Reading a minibinder interface with ribosomal protein bL21

The target is large ribosomal subunit protein bL21: MSYAVIVTGGKQYKVAEGEFLKIEKLEVATGESVTFDRVLLVANGEEVTIGAPVVAGAKVVAEVVSQGRHDKVRIIKFRRRKHHMKRMGHRQWFTEIKITGIQA

The starting design is a helical minibinder of 80 residues: SAQERLQRHLQAIIRLIVRMIKRQARSASLAQIRRDAEELFDRELRRRGLAPGEVSGEALQTFQIFLDDFEEEVRALRAQ

Modelled complex:
Amino acid sequence: MSYAVIVTGGKQYKVAEGEFLKIEKLEVATGESVTFDRVLLVANGEEVTIGAPVVAGAKVVAEVVSQGRHDKVRIIKFRRRKHHMKRMGHRQWFTEIKITGIQA
Amino acid sequence: SAQERLQRHLQAIIRLIVRMIKRQARSASLAQIRRDAEELFDRELRRRGLAPGEVSGEALQTFQIFLDDFEEEVRALRAQ
Repeated sequence: MSYAVIVTGGKQYKVAEGEFLKIEKLEVATGESVTFDRVLLVANGEEVTIGAPVVAGAKVVAEVVSQGRHDKVRIIKFRRRKHHMKRMGHRQWFTEIKITGIQA
Repeated sequence: SAQERLQRHLQAIIRLIVRMIKRQARSASLAQIRRDAEELFDRELRRRGLAPGEVSGEALQTFQIFLDDFEEEVRALRAQ
């Protein structure tokens, strides 16, 4: 029951080894490894190490498993069925990763 | 170094909070436990002379994530 908190793309993510998650897009090819060296916290059971702001020497390694886009936000027209408001897709890109290791 | 000393202070504070949460896990609401943890964190920072600028916004956000995780731990303890 170990986890870490990393910062990437201006956002913080709680990650555990073996976990799949979607993060802000990284320009890294599918199948490539990425190392996150901005680790803000490492927890190993009740032993918690919090950074100030970064835990020195801590790293999280992951593999990029896919690149994708979030689903479109649809605008539903109510009350004025005659006016069709088209919502051209605004979709945020993401990178899906698998956490392969937490090094602390 | 200054960063190493800050980290040791923060580490000590986190250990106090973990102990407090464990003591209250079966008797206080999760909301009360969270409020007490946040209050203890702020109080210990002031007691140790740590100015808000010495603790980054990222560290404060990380503390919130730690509390979210510990709420899950408390729920697990209560289910036993």

The site on the target combines strands and loops. The strands supply hydrophobic V5, L40, L41, V48 and I50, along with Y3, Q12 and K14, while the loops add charged R38 and E46 and the stretch G51, A52 and P53. In the starting design, binder helix 1 lies along the target from E46 to A52, and helix 3 reaches from P53 across the strands to Y3 and K14.

All structures and outcomes here are computed rather than measured, with each effect judged by comparing predicted interfaces. Every candidate is made from the best design so far, called the reference, and compared with it.

1. What happens with D69S, which replaces an aspartate in binder helix 3 with serine? Prediction: the candidate outperforms the starting design in silico. D69 rests against target Y3 and K14 and forms a salt bridge with the lysine. Serine keeps both neighbours and makes a hydrogen bond to K14 instead. In helix 1, binder Q11 gains a hydrogen bond to the backbone of target I50, and binder R15 loses its salt bridge with target E47, so the benefit may come from a shift in how the binder sits. D69S is carried forward.

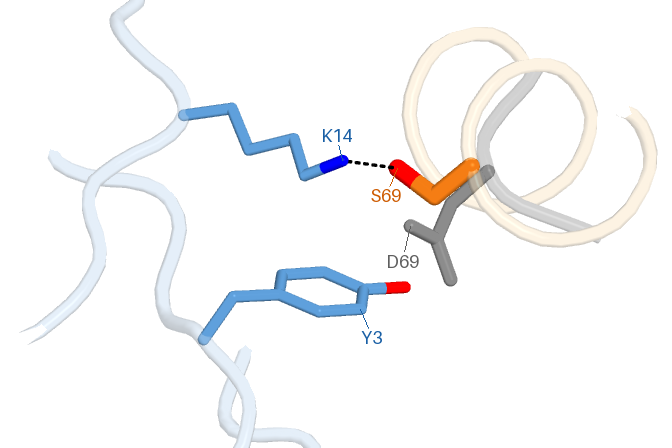
D69S is shown with the old side chain in gray, the new one in orange, and target Y3 and K14 in blue. Throughout, dashed lines are the polar contacts of just the one model drawn; the discussion ignores those that don't recur across predictions.

2. How does L10Y, an aromatic ring in place of a helix 1 leucine, affect the design? Prediction: a loss, so the reference stays. L10 touches target A52, and tyrosine reaches I50 as well, but binder Q11 loses its hydrogen bond to the I50 backbone. The larger ring may gain its contact at the expense of a neighbour's polar interaction.

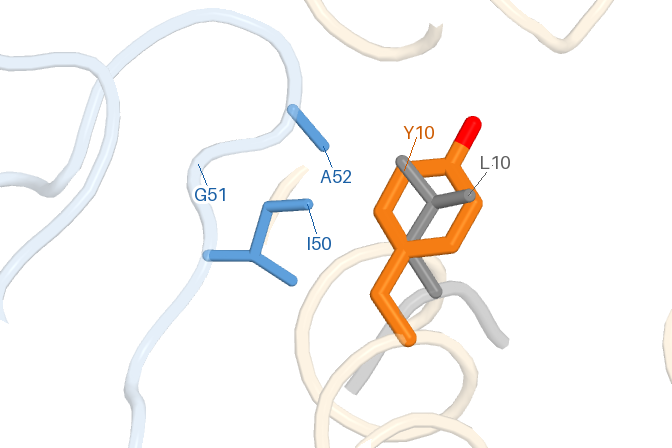
L10Y is shown beside target I50, G51 and A52.

3. What follows from Q7R/Q32E, which puts charges on binder helices 1 and 2? Prediction: the pair underperforms in silico and is dropped. Q7 forms a hydrogen bond to the backbone of target I50 and lies against G51 and A52, whereas Q32 has no consistent contact with the target. The candidate cannot be placed reliably on the target, so its new contacts are unknown. Losing Q7 is a plausible cause, but the two changes are not separated.

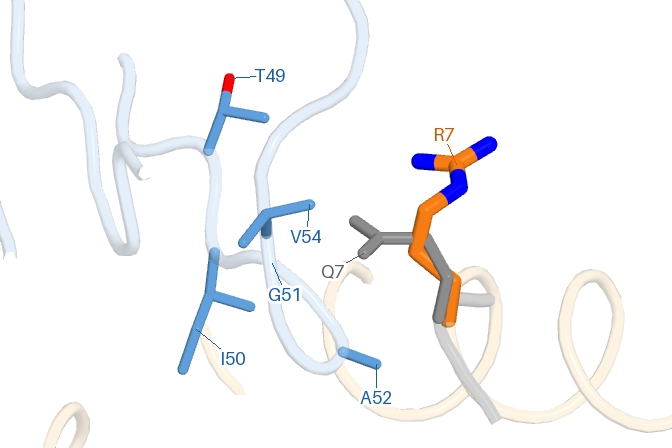
Q7R is shown with target T49, I50, G51, A52 and V54.

4. How does K22A/F70Q fare, with a lysine trimmed in helix 1 and a phenylalanine replaced in helix 3? Prediction: a large gain, and both changes enter the reference. K22 lies against target E46 and forms a salt bridge with it, while alanine only grazes it. Neither residue at position 70 engages the target consistently. Elsewhere, binder V18 now meets E46, and binder T62 gains a hydrogen bond to target Q12 while losing contact with I50. The helices may settle differently, though neither change can take the credit alone.

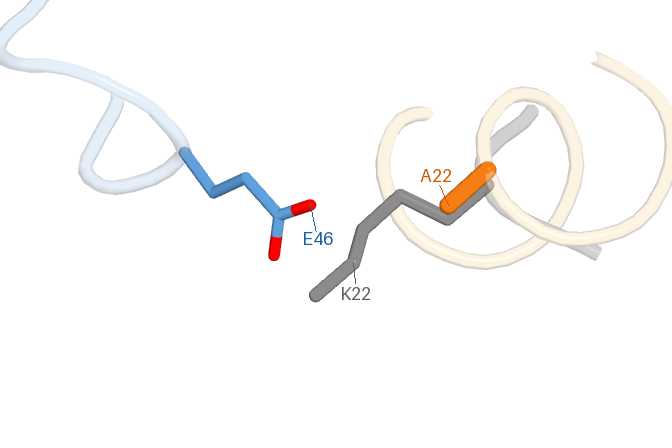
K22A is shown next to target E46.

5. What does a larger hydrophobic side chain do in A59I, on helix 3? Prediction: this candidate outperforms the reference in silico and replaces it. Alanine makes no lasting contact with the target, but isoleucine reaches A52 and P53. Binder L10 also gains contact with A52, and binder E58 with P53. The branched side chain probably fills space beside this loop, whose alanine methyl group and proline ring offer a nonpolar surface.

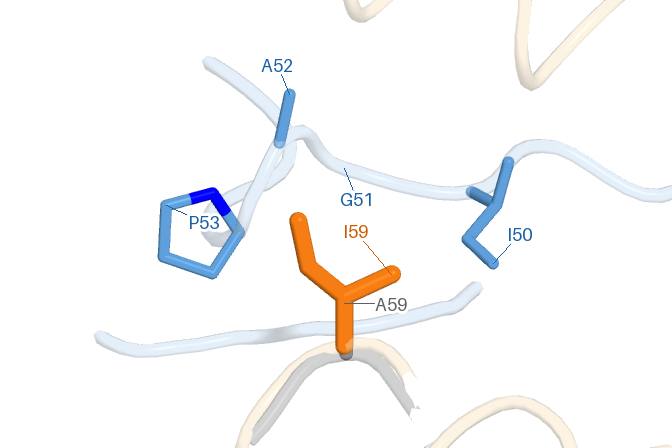
A59I is shown with target I50, G51, A52 and P53.

6. What comes of T62W/I65V, which enlarges one helix 3 side chain and shrinks another? Prediction: a loss, and neither change is kept. T62 sits against target V5, L40 and L41 and bonds to Q12. Tryptophan retains the backbone hydrogen bond with Q12, but loses the side-chain bond and trades V5 for I50. At position 65, valine keeps target V5 and exchanges Q12 for K14. Binder L6, L10 and E58 also lose contacts with target A52 and P53. The bulky ring may push the binder off that loop, although I65V could contribute.

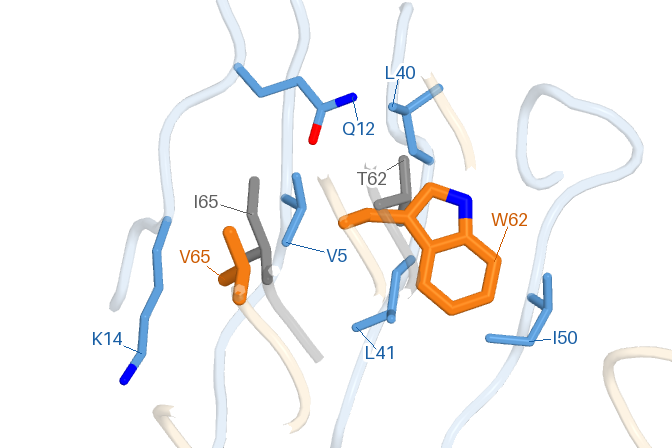
T62W/I65V is shown among target V5, Q12, K14, L40, L41 and I50.

7. Does it matter when F66L exchanges an aromatic ring in helix 3 for an aliphatic side chain? Prediction: essentially no change, and F66 stays. Both residues lie against target L41 and V48. This patch appears to be served by hydrophobic contact of either kind, with no particular need for a ring.

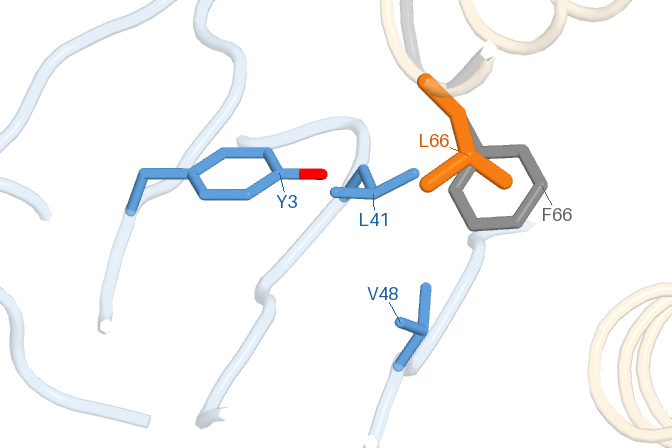
F66L is shown with target Y3, L41 and V48.

8. What is the effect of E72G, which removes a side chain late in helix 3? Prediction: the candidate is level with the reference and is not adopted. E72 forms a salt bridge with target K14, whereas glycine has no regular partner on the target. That charge pair seems to add little, as is common for salt bridges exposed to water.

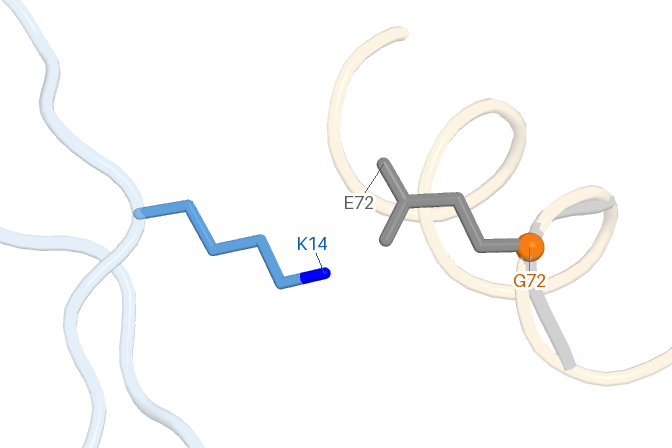
E72G is shown beside target K14.

9. What if S69D returns the starting aspartate to helix 3? Prediction: no appreciable difference, so S69 remains. The hydrogen bond to target K14 becomes a salt bridge again, contact with Y3 persists, and binder I65 now touches K14. Serine has the advantage in candidate 1 but not here, which suggests that its value depends on the rest of the binder. The contacts do not show why.

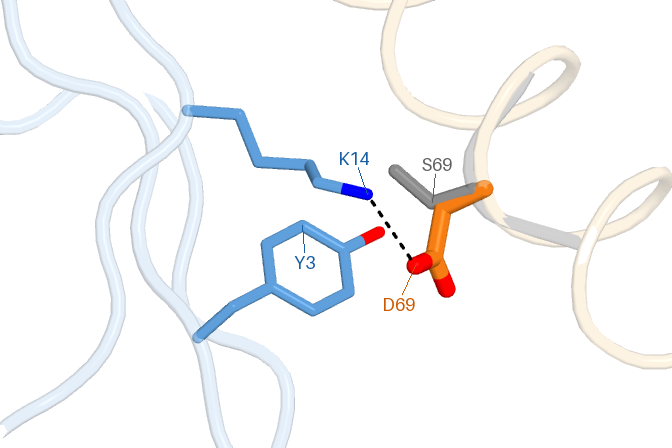
S69D is shown with target Y3 and K14.

10. How does the design respond to Q7V/T62L, which makes a polar position hydrophobic in each of helices 1 and 3? Prediction: it underperforms in silico, leaving the reference as it is. Valine stays near target G51 and A52 but cannot make the hydrogen bond from Q7 to the I50 backbone. Leucine keeps the hydrophobic partners of T62 and adds I50, while giving up the side-chain bond to target Q12. Binder L10 and Q11 gain contact with I50, but L6, L10 and E58 lose their contacts with target A52 and P53. Either the missing polar bonds or the added bulk at position 62 could be responsible.

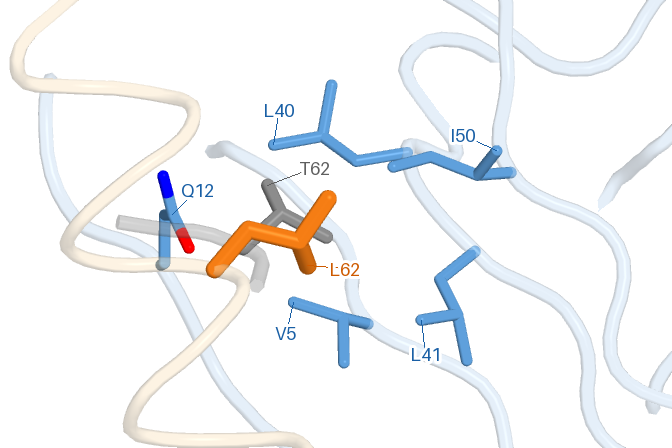
T62L is shown among target V5, Q12, L40, L41 and I50.

11. Where does Q11R, a longer and positively charged side chain in helix 1, leave the design? Prediction: a large loss, and Q11 is retained. Glutamine forms hydrogen bonds to the backbone of target V48 and I50, while arginine merely brushes V48 and T49. Binder Q7 also loses its bond to I50 and its contacts with G51 and A52, although binder L10 and T62 gain contact with I50. A glutamine amide can both donate and accept hydrogen bonds, which suits an exposed strand edge. The arginine side chain only donates, and that mismatch probably unsettles this part of the helix.

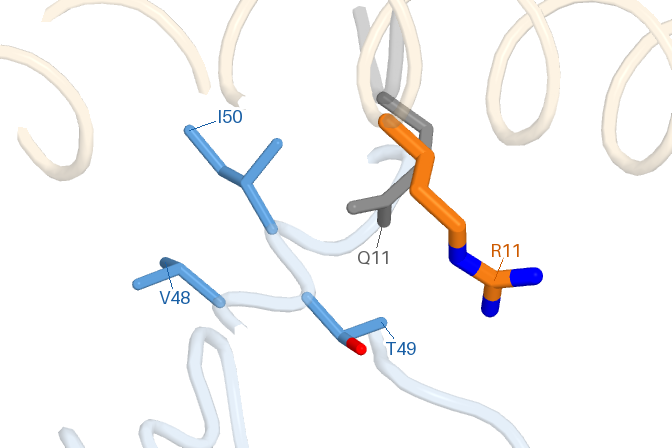
Q11R is shown alongside target V48, T49 and I50.

12. What does L6V do by shortening a side chain early in helix 1? Prediction: the result is about even, and the reference keeps L6. Leucine and valine both touch target A52, so the smaller hydrophobic residue seems sufficient for this contact.

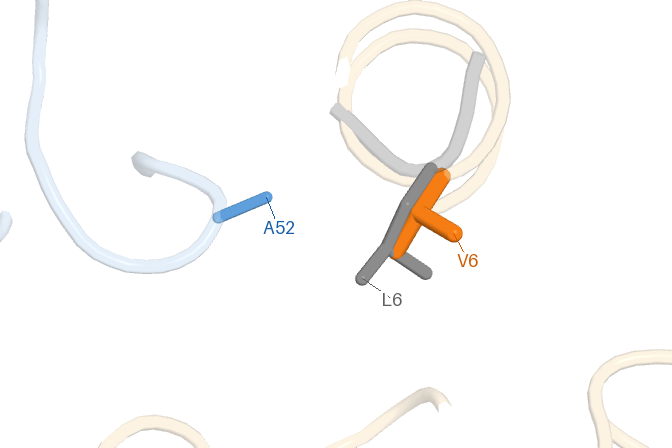
L6V is shown next to target A52.

13. What happens when T62V replaces a hydroxyl with a methyl group in helix 3? Prediction: neither a gain nor a loss, so T62 stays. Valine keeps target V5, L40 and L41, adds I50, and preserves the backbone hydrogen bond with Q12. The side-chain bond to Q12 disappears, as do the bond from binder Q61 to Q12 and the contact of binder E58 with target P53. The hydroxyl therefore looks dispensable. The losses in candidates 6 and 10 more likely reflect size or shape at position 62, or the accompanying changes.

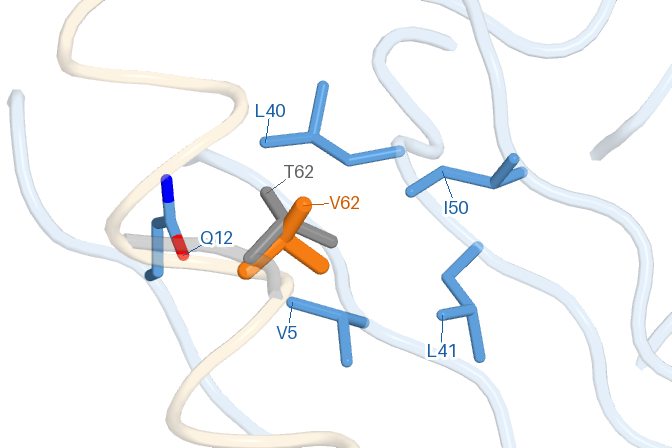
T62V is shown with target V5, Q12, L40, L41 and I50.

14. How does V18Y, a large aromatic residue in helix 1, compare? Prediction: it roughly matches the reference and is not carried forward. Valine and tyrosine both rest against target E46. The ring finds no additional partner, which suggests that there is room here but little use for the extra surface.

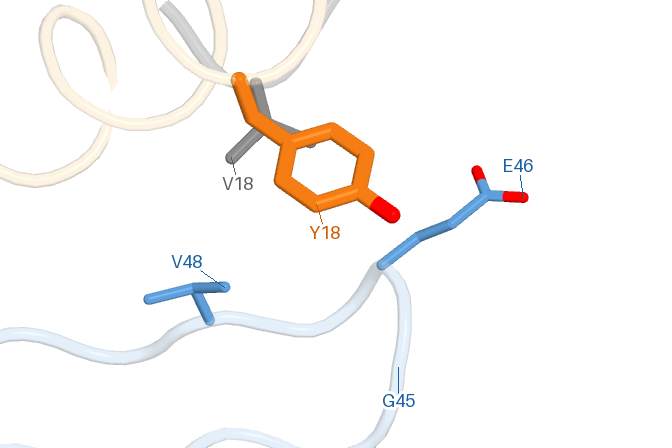
V18Y is shown near target G45, E46 and V48.

15. What results from A22H, which places a polar ring in helix 1? Prediction: little changes, and A22 stays. Alanine is only just in reach of target E46, whereas histidine lies against it and forms a hydrogen bond. The new bond may do no more than replace those that the glutamate would make with water.

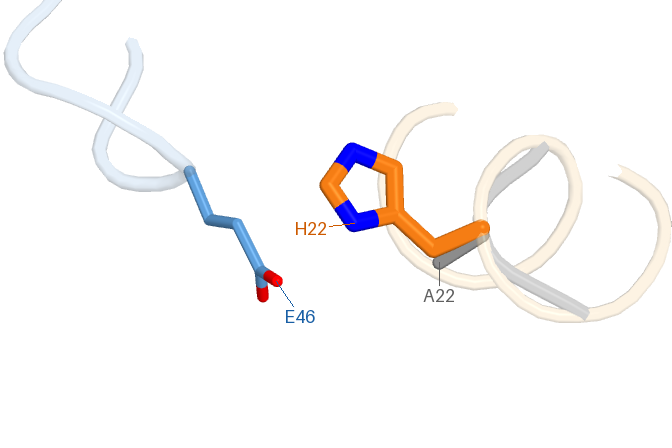
A22H is shown beside target E46.

16. What about Q3I, a hydrophobic residue near the start of helix 1? Prediction: the candidate is on a par with the reference, which keeps Q3. Glutamine forms a hydrogen bond to the backbone of target A52, and isoleucine makes only glancing contact there. This bond seems to matter much less than those of Q11, perhaps because helix ends tend to be mobile.

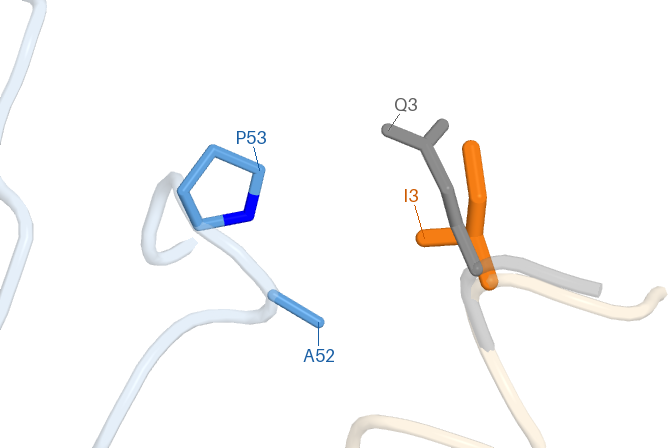
Q3I is shown with target A52 and P53.

17. How does A22Q fare, with a flexible amide in helix 1? Prediction: effectively a tie, so the reference stands. Glutamine touches target E46 and forms a hydrogen bond to it, while binder V18 loses its contact with that residue. As with histidine, engaging E46 from this position brings no predicted gain.

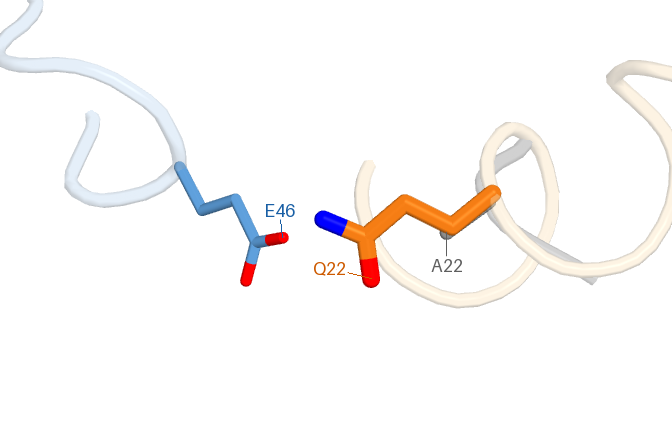
A22Q is shown next to target E46.

The best design overall is candidate 5, which carries K22A/A59I/D69S/F70Q. It outperforms the start in silico by a wide margin, and its interface is predicted with confidence.

Its sequence is: SAQERLQRHLQAIIRLIVRMIARQARSASLAQIRRDAEELFDRELRRRGLAPGEVSGEILQTFQIFLDSQEEEVRALRAQ

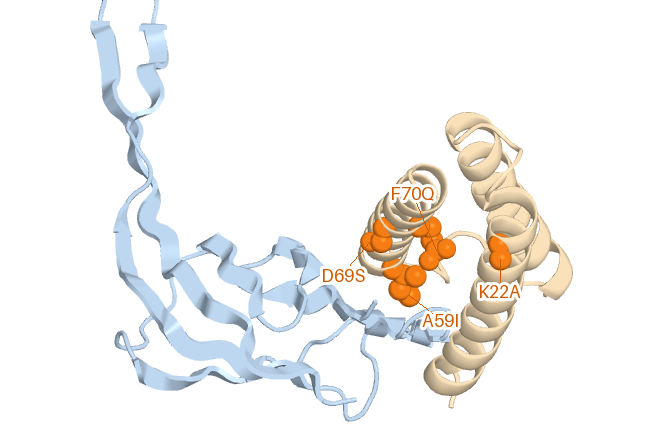
The whole final complex is shown with the target in pale blue, the binder in pale orange, and the side chains that differ from the start as orange spheres.

For this target, the predictions favor a binder that pairs hydrogen bonds to the target backbone with well-fitted hydrophobic contacts. In helix 1, the clearest preference is glutamine at position 11, bonded to target V48 and I50. Q7 probably supports it, although it is never changed alone. Binder L6, L10 and I14 supply the surrounding nonpolar contact.

In helix 3, the predictions favor isoleucine over alanine at position 59, against target A52 and P53. A compact threonine or valine suits position 62, over target V5, L40 and L41, with binder I65 alongside. Phenylalanine or leucine serves at 66, and serine or aspartate at 69 can meet target K14 in the final setting. A22 and Q70 are favored as a pair, with histidine or glutamine doing about as well at 22.

The changes to avoid are arginine at 11 above all, tyrosine at 10, and the combinations that replace Q7 or put a larger residue at 62. The changes tried at binder positions 3, 6, 18 and 72 make little computed difference, so a contact made or broken there is a poor guide to predicted binding.